# Minibinder design against a bacterial N-acetyltransferase domain-containing protein

Target sequence: MIASSRLILREMIATDAPFILELLNDGDFYRYIGDRGIRTLEQAQEYIQQGPAVSYARYGHGLYLVERKEDGASLGICGLIKRDTLEQVDIGYAFLPQYRGQGYAIEAAQAALADGKSRLGIGQVIAIVTPGNERSIGLLAKLGLVRSRLVKLSEDADECLLLEQ

Starting binder: SNKSALGPAGRERMERLARRLRKKGADKAAYFVELAAESPDPVLAIGLIKVAMANITRQFKNSKDPEIDALYAEAKRLWEEQIRVLERLQQ

Predicted starting complex, target first:
């Protein structure tokens, strides 16, 4: 469990599947789980079990559920991701639209980065974003990540923008 | 399935809650309650009702309508009942 002034970042559990289903309407979330889309509750359950839950067991980190301390509201996801296609760990996040622009994403990302460095020795991270996603690029610049190069996450995938320190 | 983890009475309560939510224009919240009413799995029902509660709060922020308060209270009561069912199954 990772904490900031307003937030708790915790591992996703099976009761989070309905929230993941709600979050899938956010275009940024689509990037982290693939392009096939999660459309059913069963698919959201399988995502949690086969994605984040495996990542926590294997690497000790992954995408966390972001909760607000004040009321326990689920705001989004944030965490450190190890992808098979990339050497470096990347930082990812996705928040429901009503929780954007309030500093939650940067606060969560800073907490996740600090935990990864102190607990796991992860000192260098990248980020992967859709080209032209200026909102995310601007937020990631505040974390010290700047435009580097275009990459493909798989042979047939569209190009993404890699940001690095 | 016509089974809920709260039994037939619990299913009826959730269906009635969903109808009341739709009458208030809370279609997103109602959708998640309807899914919970048809879920025999308390793990899923807990999460579904939690999403519905969050949607009521967001849609009706600053509302003074006592019916909205009653709808939220009923959703919270159902959520708590589902949690108790799960706790008993894990003993």
């Amino acid at each position: 469990m990772i904490a900031s002034s307003r937030l708790i970042l915790r591992e996703m559990i099976a009761t989070d599947a309905p929230f993941i289903l709600e979050l899938l309407n956010d275009g940024d979330f689509y990037r982290y789980i693939g392009d096939r889309g999660i459309r059913t509750l069963e698919q959201a359950q399988e995502y949690i079990q086969q994605g984040p839950a495996v990542s926590y067991a294997r690497y000790g980190h992954g995408l966390y559920l972001v909760e607000r301390k004040e009321d326990g509201a689920s705001l989004g996801i944030c965490g450190l991701i190890k992808r098979d296609t990339l050497e470096q760990v990347d930082i990812g996040y996705a928040f429901l639209p009503q929780y954007r622009g309030q500093g939650y994403a940067i606060e969560a990302a800073q907490a996740a980065l600090a935990d990864g460095k102190s607990r796991l020795g992860i000192g260098q991270v990248i980020a992967i974003v859709t080209p032209g996603n200026e909102r995310s690029i601007g937020l990631l610049a505040k974390l010290g990540l700047v435009r580097s190069r275009l990459v493909k996450l798989s042979e047939d995938a569209d190009e993404c923008l890699l940001l690095e320190q | 399935s016509n089974k809920s983890a709260l039994g037939p009475a619990g299913r009826e309560r959730m269906e009635r809650l969903a109808r009341r939510l739709r009458k208030k224009g809370a279609d997103k919240a109602a959708y998640f309650v309807e899914l919970a009413a048809e879920s025999p799995d308390p793990v899923l029902a807990i999460g579904l009702i939690k999403v519905a509660m969050a949607n009521i709060t967001r849609q009706f922020k600053n509302s003074k309508d006592p019916e909205i308060d009653a709808l939220y209270a009923e959703a919270k009561r159902l959520w708590e009942e589902q949690i108790r069912v799960l706790e008993r199954l894990q003993q």

All structures and outcomes described here are a model's predictions, plausible but never measured.

## Helix 3 and the loop before it

In trial 1, L48V/N55H appeared highly detrimental to predicted binding, and the starting design remained the incumbent. Binder Leu48 had rested against target Pro18 and Leu41, while binder Asn55 had hydrogen-bonded to target Glu22. The variant could not be placed reliably on the target. A histidine ring may have been unable to reproduce the amide's hydrogen bond, but the two changes could not be judged separately.

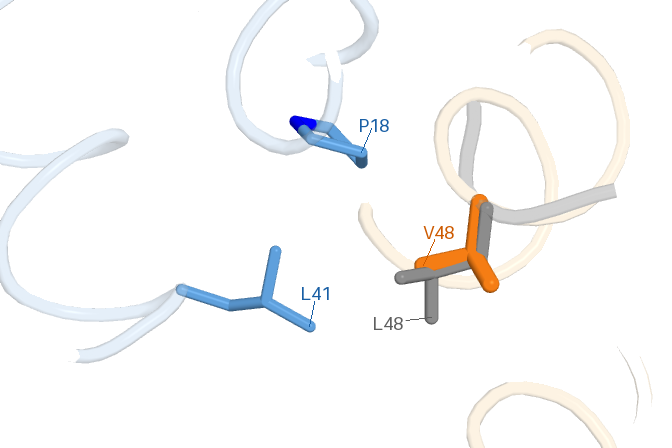
L48V beside target Pro18 and Leu41, with the old side chain in gray, the new one in orange and target residues in blue. Here and below, any dashes link polar atoms that lie close in one sampled model; a bond that most other predictions lack is treated as absent in the text.

Carrying L48F/V51M, the binder in trial 2 was predicted to attach far less firmly. Binder Val51 had sat against target Pro18, Phe19 and Glu22, a helical turn from binder Leu48. Both replacements were hydrophobic but larger, and no dependable complex emerged, suggesting limited room around the target's proline.

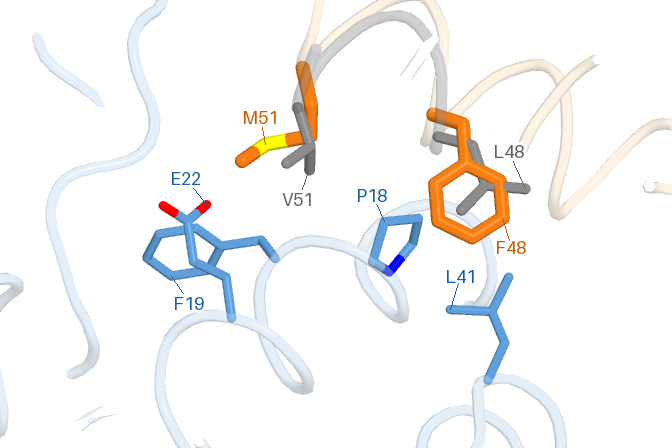
L48F/V51M with target Pro18, Phe19, Glu22 and Leu41.

In the model for trial 3, I46R/G47E appeared to leave the binder worse at binding. Binder Ile46 had leaned on target Thr15, and binder Gly47 had grazed target Thr15 and Pro18. The new arrangement was uncertain, but long, charged side chains may have been costly to bury where the helices approached closely.

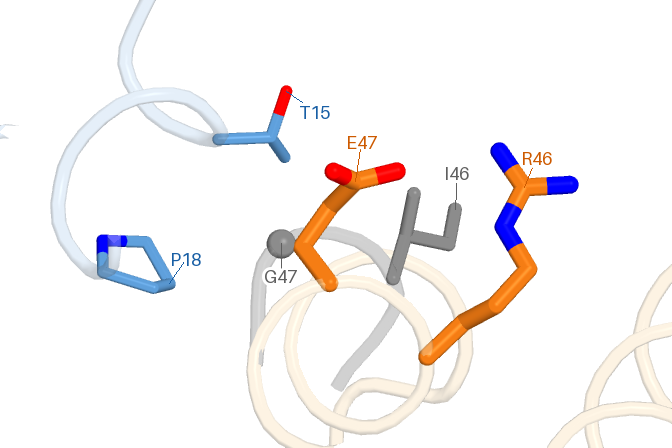
I46R/G47E near target Thr15 and Pro18.

D41Y/L48F, in trial 4, appeared very harmful to modelled binding. Binder Asp41, in the loop, had only brushed target Gln45, whereas binder Leu48 had made firm contact with target Pro18 and Leu41. No trustworthy placement was found. A second large loss involving Phe48 hinted that the ring was too bulky, though the tyrosine could also have contributed.

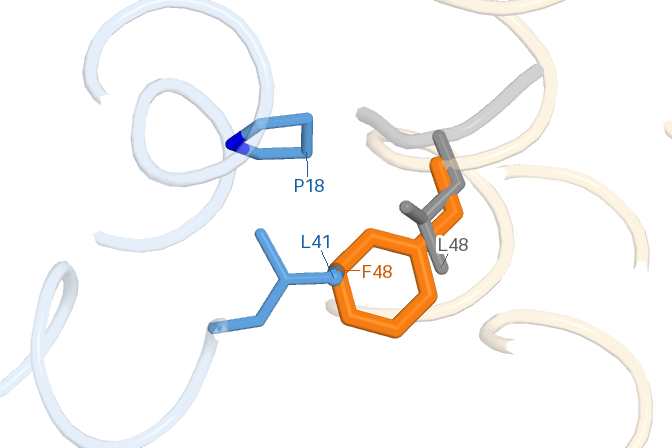
L48F with target Pro18 and Leu41.

With V43Q/L44W, the binder in trial 5 was expected to hold the target much less firmly. Early in helix 3, binder Val43 had covered target Ala14 and Thr15, and binder Leu44 had met target Leu41 and Gln45. A longer amide and a broad indole may have crowded this end of the helix, although their contacts could not be established.

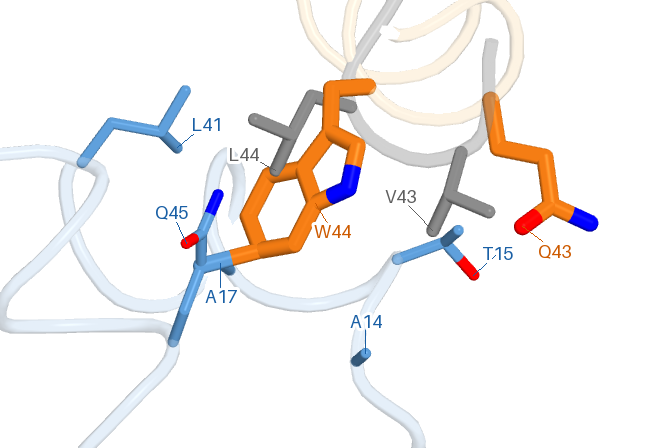
V43Q/L44W among target Ala14, Thr15, Ala17, Leu41 and Gln45.

## Helix 2 opposite target Glu22

In trial 6, K3E/K28R left the modelled binder worse at binding the target. Binder Lys3 had no persistent target contact, but binder Lys28 had lain against target Glu22 and formed a salt bridge with it. Arginine kept the positive charge, yet the variant found no convincing position. Its broad, flat tip may have fitted less well than lysine's amine, though an indirect effect of K3E remained possible.

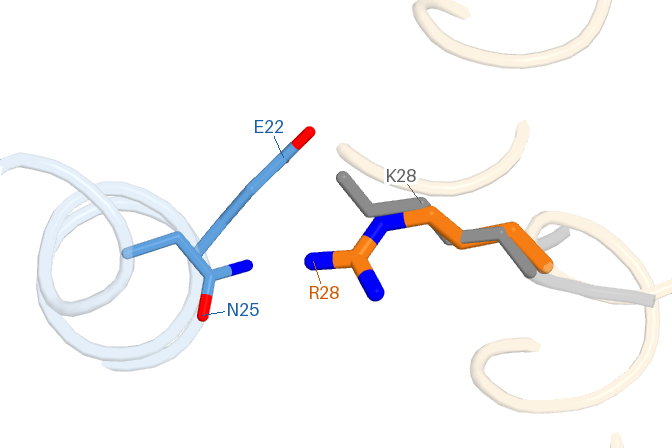
K28R near target Glu22 and Asn25.

K28R/D41N appeared strongly detrimental to computed binding in trial 7. The same arginine now came with the removal of a negative charge from the binder loop, where Asp41 had skimmed target Gln45. The complex was again too uncertain to read, so contacts did not explain why two conservative changes cost so much.

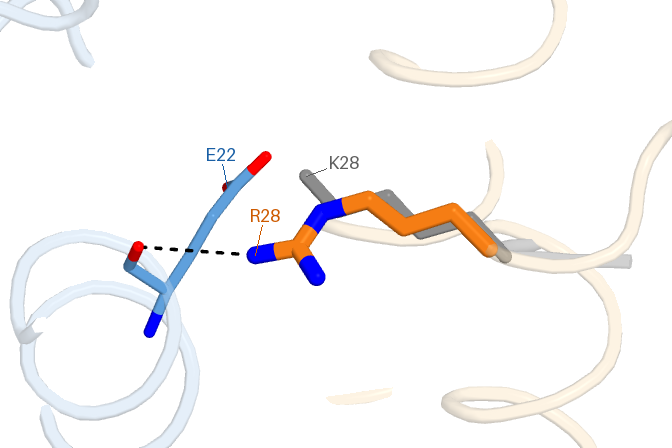
K28R beside target Glu22.

## Along the face of helix 3

Carrying L44F/I46Q, the binder in trial 8 was predicted to attach much more weakly. One change put a rigid ring in place of the leucine facing target Leu41 and Gln45. The other put a polar amide in place of the isoleucine on target Thr15. No reliable structure resulted, and the loss of either aliphatic surface could have been responsible.

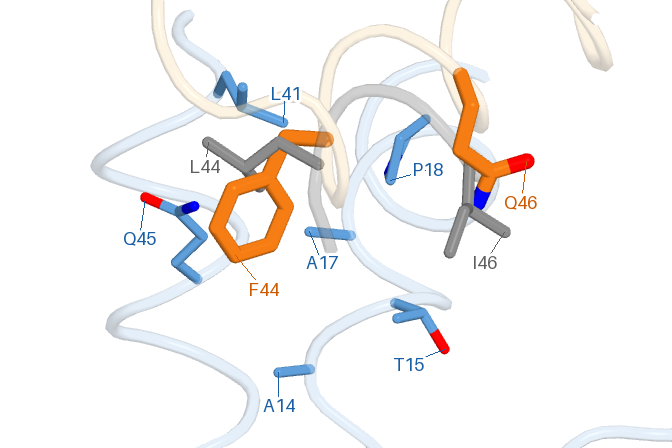
L44F/I46Q with target residues including Thr15, Leu41 and Gln45.

In the model for trial 9, G47W/R58D appeared to make the binder far worse at binding. Tryptophan needed space where binder Gly47 had passed close to target Thr15 and Pro18. Binder Arg58 had formed a salt bridge with target Glu22 and rested on target Gln98, and aspartate reversed its charge. Crowding and repulsion were both plausible, but the variant's placement was too doubtful to distinguish them.

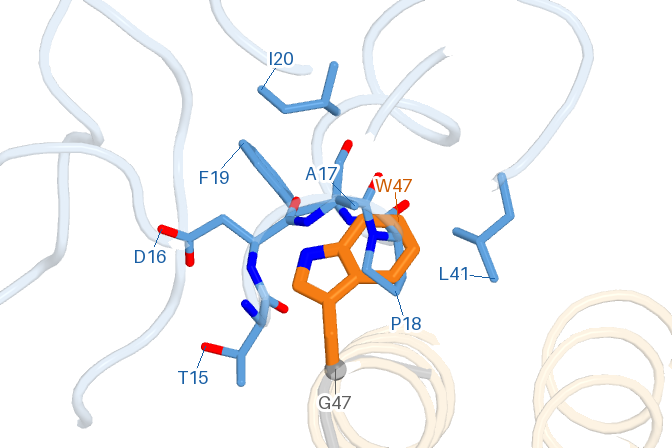
G47W laid onto the incumbent's pose, with target residues including Thr15, Pro18, Phe19 and Leu41.

## The rim of the interface

In trial 10, S39Q/Q90E appeared beneficial to predicted binding, and this variant replaced the starting design as the incumbent. Binder Ser39, in the loop, had made no lasting target contact, whereas the longer glutamine just reached target Leu41. Binder position 90, in helix 4, had no steady contact before or after. The added reach may have helped, but so light a touch explained little, and neither change was tested alone.

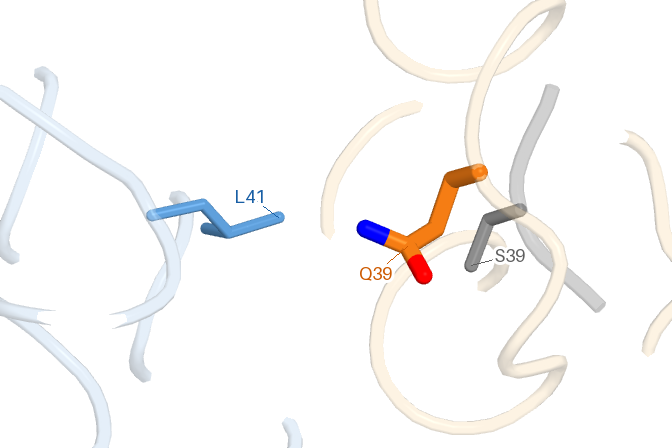
S39Q beside target Leu41.

## Helix 3 between target Pro18 and Leu41

With L44V/N55D added, the binder in trial 11 was expected to attach far less firmly than the incumbent. Valine shortened the side chain that had reached target Leu41 and Gln45. Aspartate replaced the hydrogen-bond donor facing target Glu22 with a negative charge likely to repel it. Either could have accounted for the loss, and the model offered no credible complex.

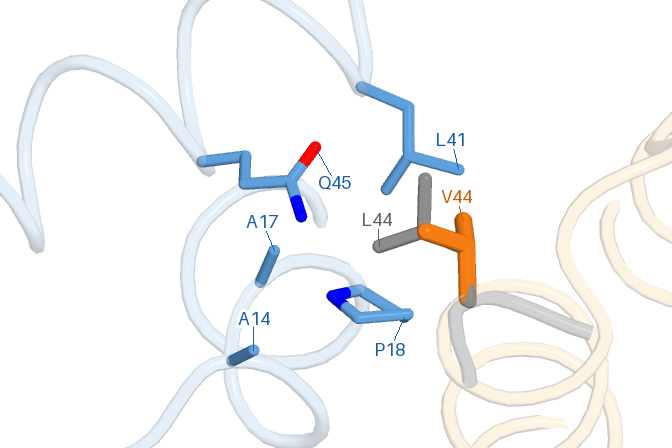
L44V laid onto the incumbent's pose, with target Ala14, Ala17, Pro18, Leu41 and Gln45.

In trial 12, V43T/L48A appeared to leave the modelled binder far better at binding, and both changes joined S39Q/Q90E in the incumbent. Binder Thr43, shaped like valine but bearing a hydroxyl, kept the contacts with target Ala14 and Thr15. Binder Ala48 still met target Pro18 but no longer reached target Leu41. Elsewhere, binder Phe32 gained contact with target Pro18, and binder Leu35 and Gln39 settled against target Leu41.

The small alanine may have let helix 2 and the loop close in on the target. That would fit the losses with phenylalanine at position 48, while the branched valine of trial 1 may have been too wide or been undermined by N55H. The threonine's share of the gain remained unknown.

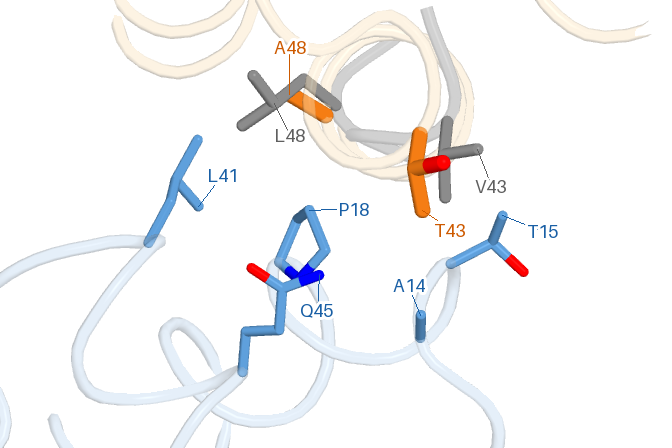
V43T/L48A with target Ala14, Thr15, Pro18, Leu41 and Gln45.

## Helices 2 and 3 around target Pro18 and Glu22

K28E/I46Q appeared severely detrimental to predicted binding in trial 13. Binder Lys28's salt bridge gave way to a glutamate close to the equally negative target Glu22, and binder Gln46 only grazed target Thr15, where isoleucine had fitted closely. Binder Gln39 gained a hydrogen bond to target Glu42, and binder Lys50 no longer sat near the positive target Arg10. These shifts apparently could not offset the new repulsion and looser packing.

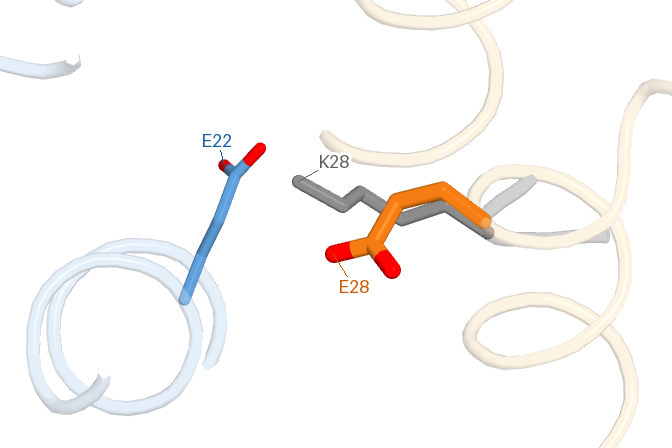
K28E beside target Glu22.

Carrying N2S/K28R, the binder in trial 14 was computed to attach less firmly. Binder position 2 had no stable target contact with either residue, and binder Arg28 preserved the salt bridge to target Glu22. Binder Lys50 gained a salt bridge with target Glu67, while binder Leu44 lost its contact with target Glu42. Arginine may have shifted the fit, but this exchange did not clearly explain the decline.

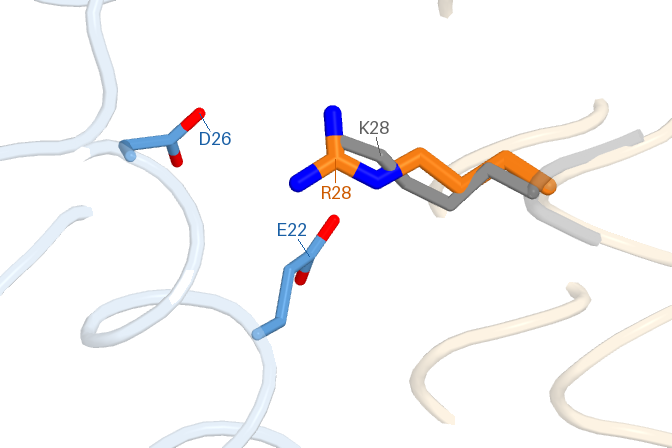
K28R with target Glu22 and Asp26.

In the model for trial 15, F32M/G47L seemed to leave the binder much worse at binding. The ring of binder Phe32 had spanned target Pro18 and Glu22, and flexible methionine lacked that flat surface. Leucine added bulk where binder Gly47 had skimmed target Thr15 and Pro18. The new contacts were unresolved, but the result agreed with the earlier signs of a tight space at position 47.

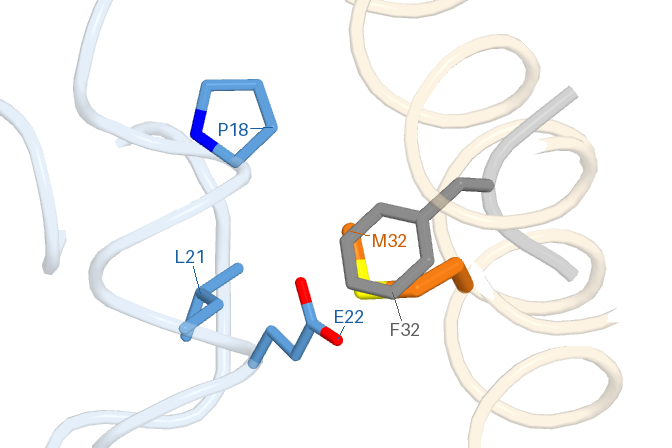
F32M near target Pro18, Leu21 and Glu22.

In trial 16, K28R/F32Y appeared highly damaging to modelled binding, and the incumbent stayed. Binder Arg28 formed no salt bridge and only brushed target Glu22 and Asn25. Binder Tyr32 made glancing contact with target Pro18, Leu21 and Glu22 in place of phenylalanine's close packing. The added hydroxyl may have displaced the ring, though the neighbouring arginine could also have loosened this patch.

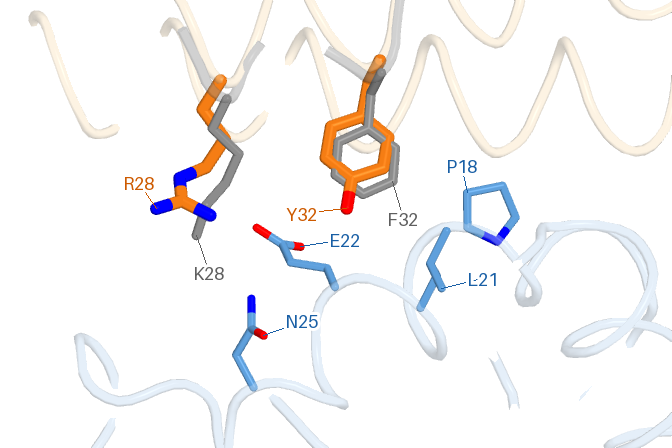
K28R/F32Y with target Pro18, Leu21, Glu22 and Asn25.

## The whole interface

The best design came from trial 12 and carried S39Q/V43T/L48A/Q90E. It was predicted to bind far better than the starting design, with a confidently modelled interface.

Final binder: SNKSALGPAGRERMERLARRLRKKGADKAAYFVELAAEQPDPTLAIGAIKVAMANITRQFKNSKDPEIDALYAEAKRLWEEQIRVLERLEQ

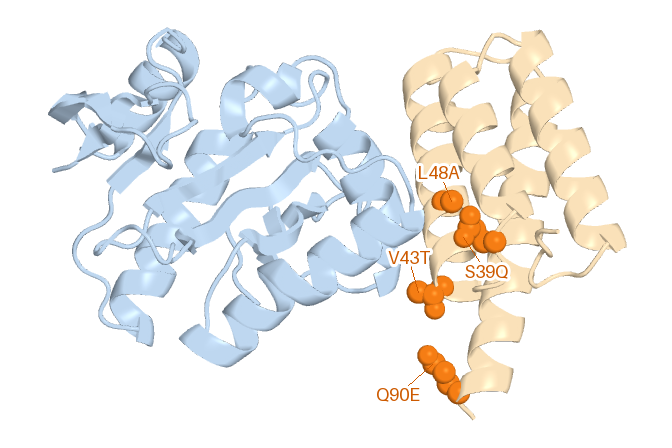
The final complex, with the target in pale blue, the binder in pale orange and the S39Q/V43T/L48A/Q90E side chains as orange spheres.

The predictions favored a compact helix 3 face against the target helix running from Ala14 to Glu22. Binder Gly47, Ala48 and Val51 offered small residues around target Pro18, with the flat ring of binder Phe32 alongside. The branched side chains of binder Thr43 and Ile46 covered target Thr15. Target Leu41 was met by the binder's aliphatic Leu35 and Leu44 and by Gln39, reaching in from the loop.

Around target Glu22, the predictions favored positive charges and a hydrogen-bond donor, supplied by binder Lys28, Arg58 and Asn55. Binder Arg58 also lay against target Gln98 and Tyr99 and hydrogen-bonded to the tyrosine.

Because all changes came in pairs, the advice for any one binder position is an inference. The most consistent warnings were against replacing Gly47, putting phenylalanine at 48 and exchanging Lys28 for arginine. The predictions also disfavored designs with acids at 28, 55 or 58, long polar side chains at 46, or any of the tested substitutes for Phe32 and Leu44.